# A helical minibinder on ribosomal protein S24e

The surface covered by the binder lay mostly near the two ends of the target chain, where short strands, loops and a helix presented aliphatic side chains among lysines and arginines. The target was 30S ribosomal protein S24e from the DPANN group, and the binder was a 91-residue miniprotein. All structures and outcomes below were predicted by a structural model, and although plausible, none was verified by measurement.

Target sequence: MTHKKGDKVFILSEDLSLEIIVSGIHNIGDRKEVELRVKTGEGDKERIETYALNYFGAEARITENVLVGLYTSPSGVDYHVGSNGVSLTYTAPRKYLILREKLYDKIMLERKLSHEKNL

Starting binder: QNIYDMSVDEQEEYIKELVKNGDVNKLKIFYNDAKQYSKKDNGIAEYLDVLYNLEEELKKSDDPELQKLLKKVEKDKKEVEKELEEKLKKL

A model of the two together, with the target as the first chain:
Amino acid sequence: MTHKKGDKVFILSEDLSLEIIVSGIHNIGDRKEVELRVKTGEGDKERIETYALNYFGAEARITENVLVGLYTSPSGVDYHVGSNGVSLTYTAPRKYLILREKLYDKIMLERKLSHEKNL
Amino acid sequence: QNIYDMSVDEQEEYIKELVKNGDVNKLKIFYNDAKQYSKKDNGIAEYLDVLYNLEEELKKSDDPELQKLLKKVEKDKKEVEKELEEKLKKL
Repeated sequence: MTHKKGDKVFILSEDLSLEIIVSGIHNIGDRKEVELRVKTGEGDKERIETYALNYFGAEARITENVLVGLYTSPSGVDYHVGSNGVSLTYTAPRKYLILREKLYDKIMLERKLSHEKNL
Repeated sequence: QNIYDMSVDEQEEYIKELVKNGDVNKLKIFYNDAKQYSKKDNGIAEYLDVLYNLEEELKKSDDPELQKLLKKVEKDKKEVEKELEEKLKKL
């Protein structure tokens, strides 16, 4: 998945909801360094952890079952994502949903409206 | 240009440009790449994002070949929405 700074990704499972924010993208020569902010929980139980993807092929273990890494071209030729973007790989069980913000917001709005209609 | 190289905003602008120019072949390539990509790594949700963006822009065109592609996109969208809803029930 290709991102710009400020992009959000949501990972949903039965027991967990993660919000991953691409909080920084830095160009160091011909490679990318990426900062991630990961939010879990809500209100007083909200936790925020930061991760750095700061070397070639870097990966961060967000949870036991969720990895986020820098995408590297198999041919060694970088995709042209531009100076303001980065491609990330997400590794999780197939039963997990990985959602971009626009689709996540659409789903949450539809659930809210459905709940209100049933009250 | 490849779906792997684009953010959401860049995908939207690319699709708008292709529809404006009537570039059916590049739109078909983009659609097929999104479909293949979704099978490998991201599951159905990222594909659904692309299907929504394609639908929105293809509806603005009266080109018969673009309308034929729109019918395929609408069919896939309904199938993927149904699959997504089934997965959401398990959460």

At the start, the binder's N-terminal segment lay against the target's T2, H3 and K4 and reached R100 and K102. Binder helix 3 faced the target's M1, R100, L103 and K106, while helix 4 and the tail covered L12 to E14, L97 and I107. Each step applied mutations to the incumbent, the best design so far, and was judged against it.

## Helix 3 and the loop before it

Step 1, Y52→E, was computed to be unfavorable. In helix 3, the binder's tyrosine had rested against the target's K106. Glutamate might seem a natural partner for lysine, but it formed no lasting contact, and the binder's D49 also lost its packing on the target's L103. The ring probably offered a broad surface for the lysine's hydrocarbon stem that glutamate could not supply.

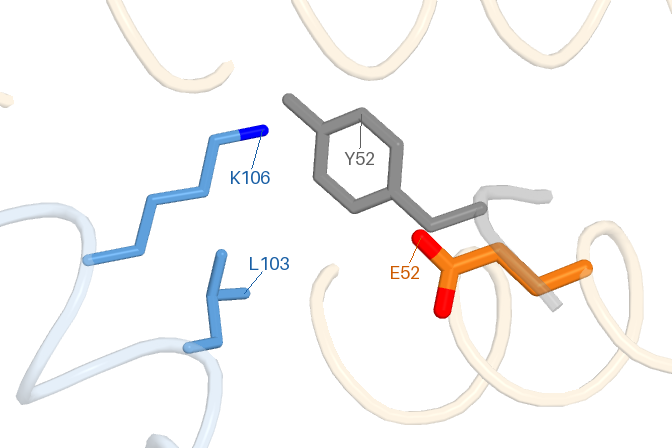
Y52→E near the target's L103 and K106, with the old side chain gray, the new one orange and target residues blue. Here and below, any dashes link polar atoms that lie close in one sampled model; some don't hold up in repeat predictions, and the text doesn't count them.

Step 2 combined A45→I + E46→F in helix 3 and was far inferior by the score. The binder's A45 had grazed the target's I98, L99 and L103, while E46 had packed against M1 and formed a salt bridge with R100. Afterwards, the model could not place the binder reliably. Crowding at position 45 or loss of the charge pair could have been responsible, but the two were not separated.

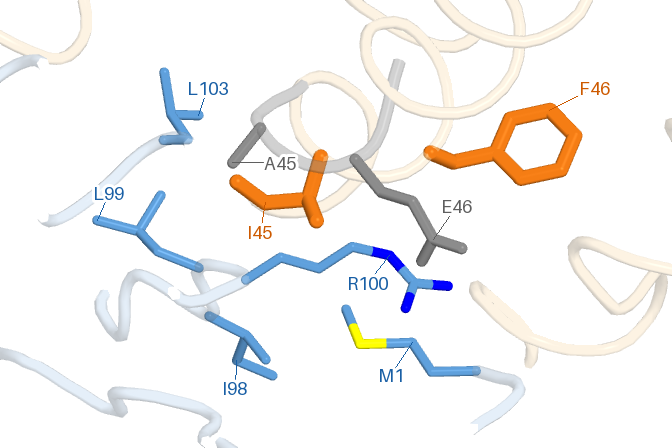
A45→I + E46→F with the target's M1, I98, L99, R100 and L103.

In step 3, the calculation disfavored N42→L. This binder loop residue had only brushed the target's I98, and leucine packed against it more fully. The added hydrophobic contact therefore did not account for the result. One possibility is that the site suited a polar amide, which can form hydrogen bonds that leucine cannot.

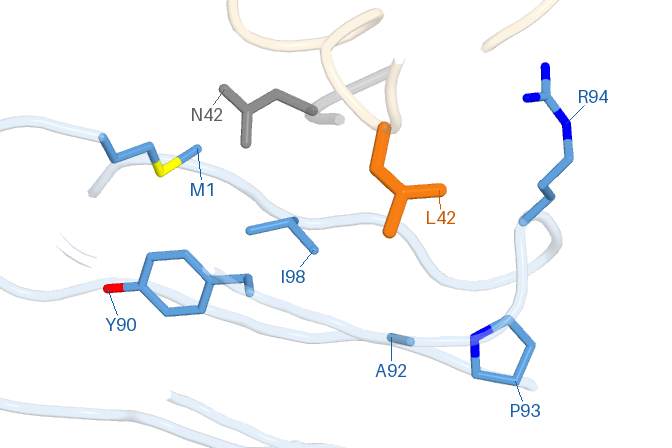
N42→L among the target's M1, Y90, A92, P93, R94 and I98.

## Contacts with the target's M1 and R100

Step 4, V8→T, left the score essentially unchanged. The valine in binder helix 1 had leaned on the target's R100, whereas threonine made only glancing contact. The two side chains have similar branched shapes, and exchanging a methyl for a hydroxyl apparently cost little here.

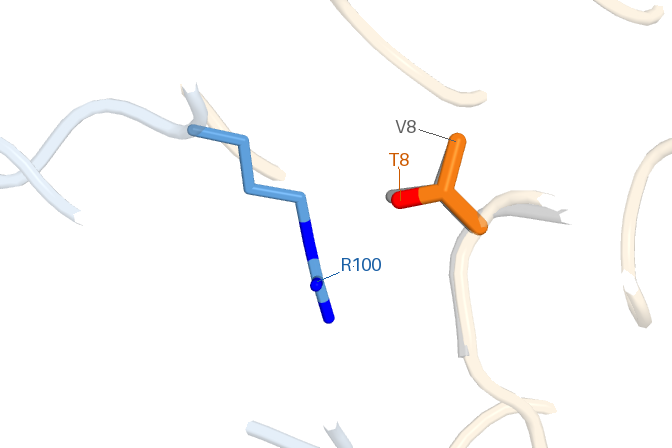
V8→T beside the target's R100.

Y37→F, in step 5, was computed to be neutral. The tyrosine in binder helix 2 had just reached the target's M1. Phenylalanine did not hold that contact, and the binder's E46 also stopped packing on M1. Neither the hydroxyl nor these contacts with the methionine seemed to contribute much.

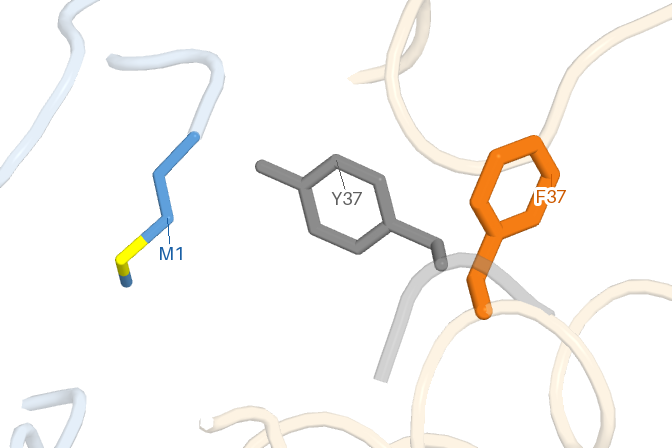
Y37→F beside the target's M1.

Step 6, Q1→N + E46→R, was predicted to destabilize the complex severely. The binder's terminal Q1 had no persistent target contact, but E46 had touched M1 and paired with R100, and the variant had no dependable placement. Arginine opposite arginine would replace attraction with repulsion. That made position 46 the likelier cause, consistent with step 2, although neither step changed it alone.

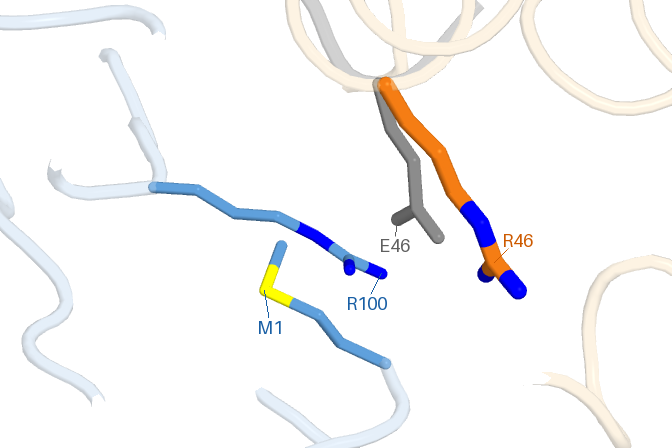
E46→R with the target's M1 and R100.

## Helix 3 against the target's strand and helix

In step 7, A45→G + D63→S outperformed the incumbent in silico by a wide margin, and both mutations were carried forward. Glycine in helix 3 skimmed the target's I98, L99 and L103, much as alanine had. Binder loop position 63 had no steady contact before or after, and E46 lost its packing on M1. These changes did not explain the gain. Removing a methyl may have let the helix settle closer, but the serine could also have helped through the binder's own fold.

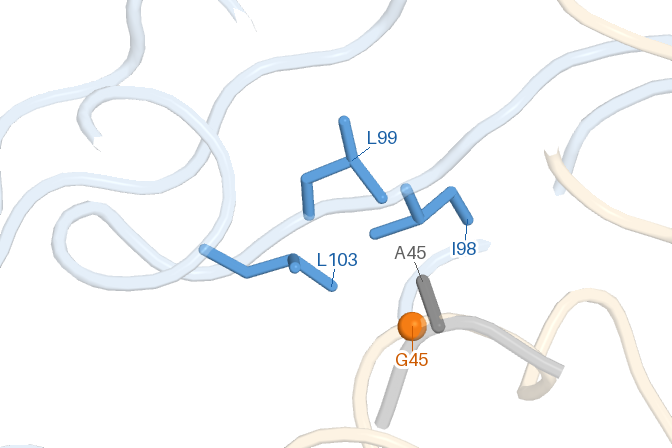
A45→G facing the target's I98, L99 and L103.

Step 8 introduced Y52→E on this new background, where it was disfavored by the calculation. This time the glutamate replaced the ring's packing with a salt bridge to the target's K106. The binder's E81 also paired with K106, but its K77 came close to that like charge, and N42 lost a hydrogen bond that it made in the incumbent to the backbone of the target's R94. Exposed salt bridges compete with water, and here they apparently did not make up for the ring and the other changes.

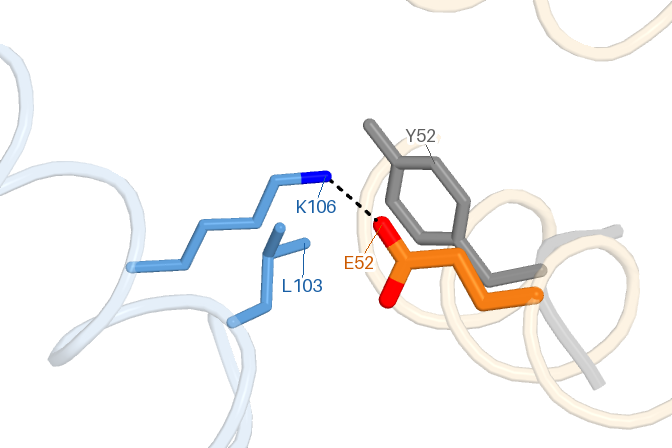
Y52→E with the target's L103 and K106.

## The binder's N-terminal segment

I3→F, in step 9, was superior by the score and joined the incumbent. Neither side chain at this binder loop position kept contact with the target, although E46 regained its packing on the target's M1. The effect was presumably indirect, perhaps through better packing within the binder. The M1 contact was a doubtful explanation, since its loss in step 5 had made little difference.

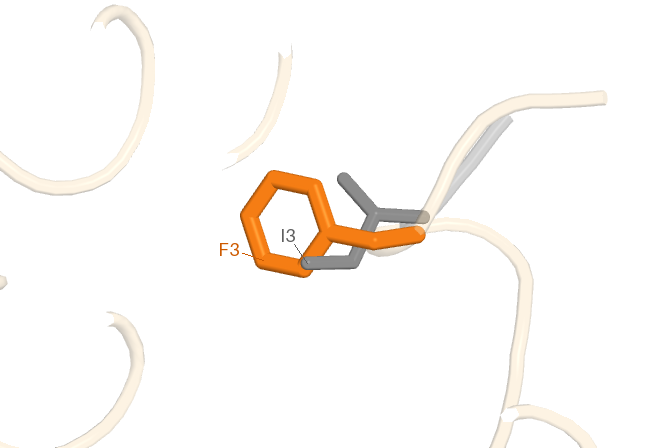
I3→F, with no target residue near enough to be drawn.

Step 10, D9→Y, was computed to be strongly unfavorable. The aspartate in binder helix 1 had lightly touched the target's K4, and tyrosine lightly touched both K4 and D7. So small a contact change left the large penalty unexplained. An acid near the start of a helix can complement the helix dipole, and this one may also have attracted K4, whereas tyrosine would do neither.

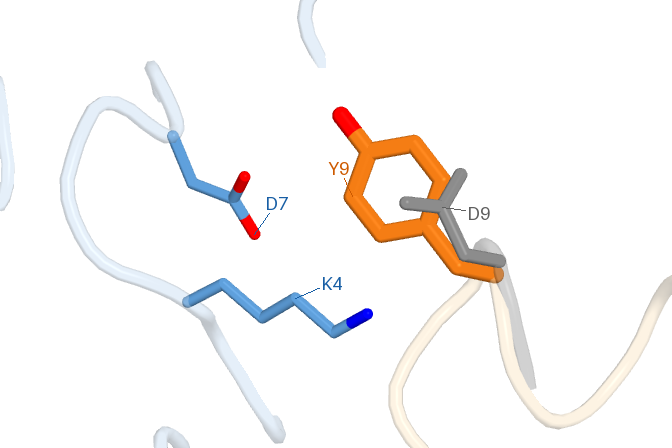
D9→Y near the target's K4 and D7.

Step 11 paired E10→I + D49→E, which underperformed in silico. In this incumbent, E10 in helix 1 had no stable target contact, and isoleucine merely grazed the target's H80. In helix 3, the longer glutamate kept aspartate's packing on the target's L103 and added packing on R100. The extra contacts brought no net benefit. A mostly exposed isoleucine or a more flexible acid may have carried a cost, but neither was tested alone.

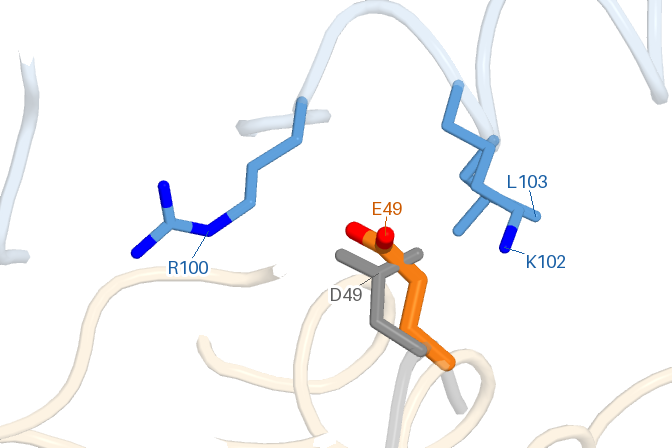
D49→E with the target's R100, K102 and L103.

## The loop at 42 and the face of helix 3

In step 12, N42→D + G45→A was predicted to destabilize the complex greatly. The incumbent's N42 had hydrogen-bonded to the backbone of the target's P93, R94 and Y96 and packed against I98, whereas aspartate retained only a faint touch on R94. The restored alanine pressed on the target's L99, and the binder's D49 gained a salt bridge with R100. Asparagine can donate hydrogen bonds to backbone carbonyls, which neither charged aspartate nor the leucine of step 3 can do. That loss was a plausible cause, though the returning methyl may also have displaced the helix.

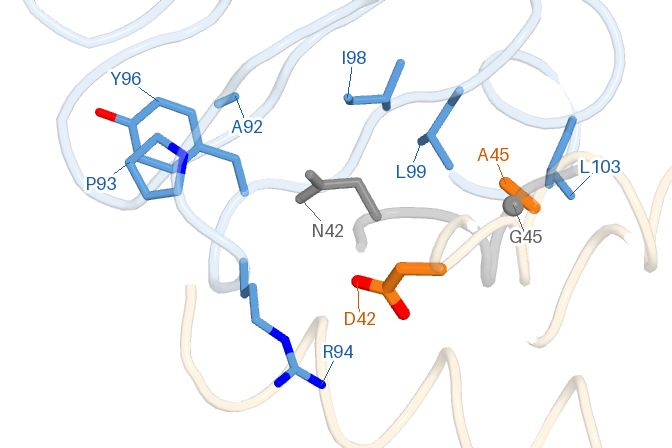
N42→D + G45→A with the target's A92, P93, R94, Y96, I98, L99 and L103.

The calculation heavily disfavored D49→P in step 13. Proline still packed on the target's L103, as aspartate had, and the binder's E10 gained contact with the target's K4. The explanation more likely lay in the binder's backbone: proline lacks the amide hydrogen needed within a helix and could have distorted helix 3.

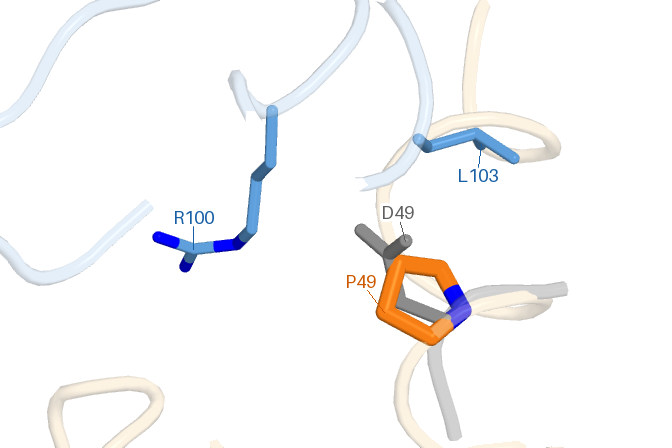
D49→P with the target's R100 and L103.

## The binder's tail and helix 2

Step 14, Y52→G + L91→F, was inferior by the score. Glycine gave up the tyrosine's contact with the target's K106, and the binder's K77 again approached that lysine. At the binder's C-terminus, phenylalanine kept leucine's contacts with the target's L12, S13 and L97 and added E14. Loss of the ring at 52 fitted steps 1 and 8 as an explanation, but the phenylalanine's own effect remained unknown.

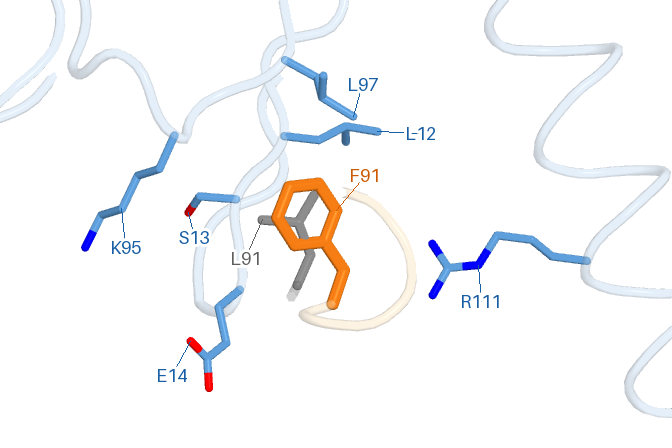
L91→F among the target's L12, S13, E14, K95, L97 and R111.

N32→D, in step 15, performed on a par with the incumbent in silico. This position in binder helix 2 made no sustained target contact in either form, although the binder's E10 picked up packing on the target's K4. An extra negative charge away from the interface appeared to matter little.

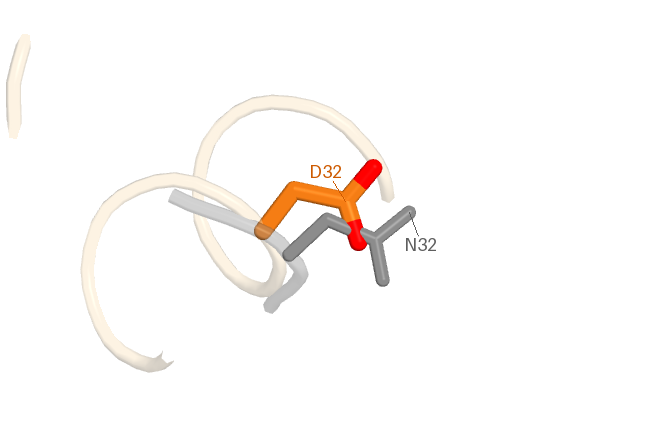
N32→D, with no target residue close enough to be shown.

Step 16, L91→M, was neither favored nor disfavored by the calculation. Methionine preserved the terminal leucine's packing on the target's L12, S13 and L97 and also reached E14. This patch seemed to accept either aliphatic side chain, with no evident reward for the longer reach.

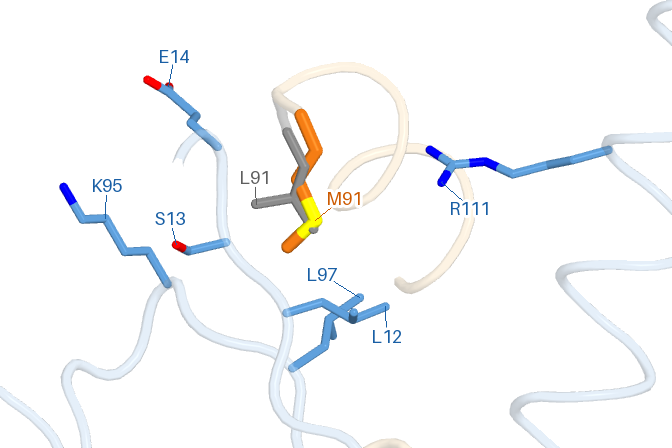
L91→M among the target's L12, S13, E14, K95, L97 and R111.

## What the target wants from a binder

The best design came from step 9 and carried I3→F + A45→G + D63→S. It was far superior to the start by the score, and its interface was predicted with confidence.

Final binder: QNFYDMSVDEQEEYIKELVKNGDVNKLKIFYNDAKQYSKKDNGIGEYLDVLYNLEEELKKSDSPELQKLLKKVEKDKKEVEKELEEKLKKL

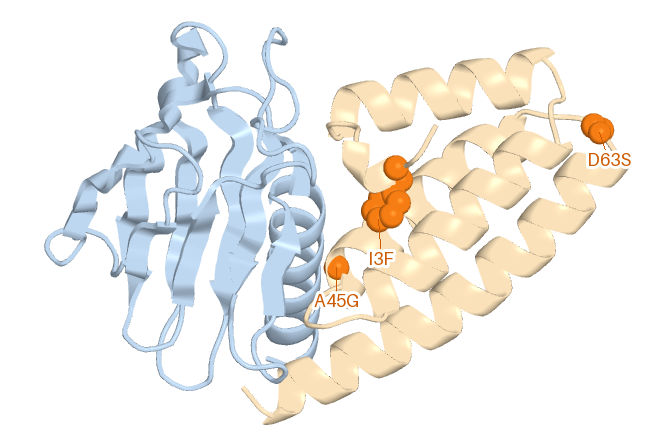
The final complex, with the target pale blue, the binder pale orange and the side chains that differ from the start as orange spheres.

The predictions favored an interface built around binder helix 3 and the preceding loop. They favored asparagine at 42 for bonding to the target's backbone at P93, R94 and Y96, and tyrosine at 52 against K106. With less certainty, because the mutations came in pairs, they favored an acid at 46 opposite R100 and glycine at 45, where the helix passed I98, L99 and L103. Aspartate was preferred at 9 and 49, and phenylalanine at 3 despite its lack of target contact.

Other modelled contacts were never tested by mutation. The binder's Y4 made a backbone hydrogen bond to the target's T2, S7 packed on K4, D41 paired with R94, and L48 lay on L103. The binder's L84 and L88 covered the target's L97 and I107, with K87 also on L97. Position 91 accepted leucine or methionine, and the tested substitutions at 8, 32 and 37 made little difference.

The predictions argued against proline within helix 3, tyrosine at 9, loss of the amide at 42 and trading the ring at 52 for a charge. Bulk at 45 and a hydrophobic or basic residue at 46 were also suspect. Added contacts alone were a poor guide, and the calculation tended to favor designs that kept the specific polar pairings and an undisturbed helix 3.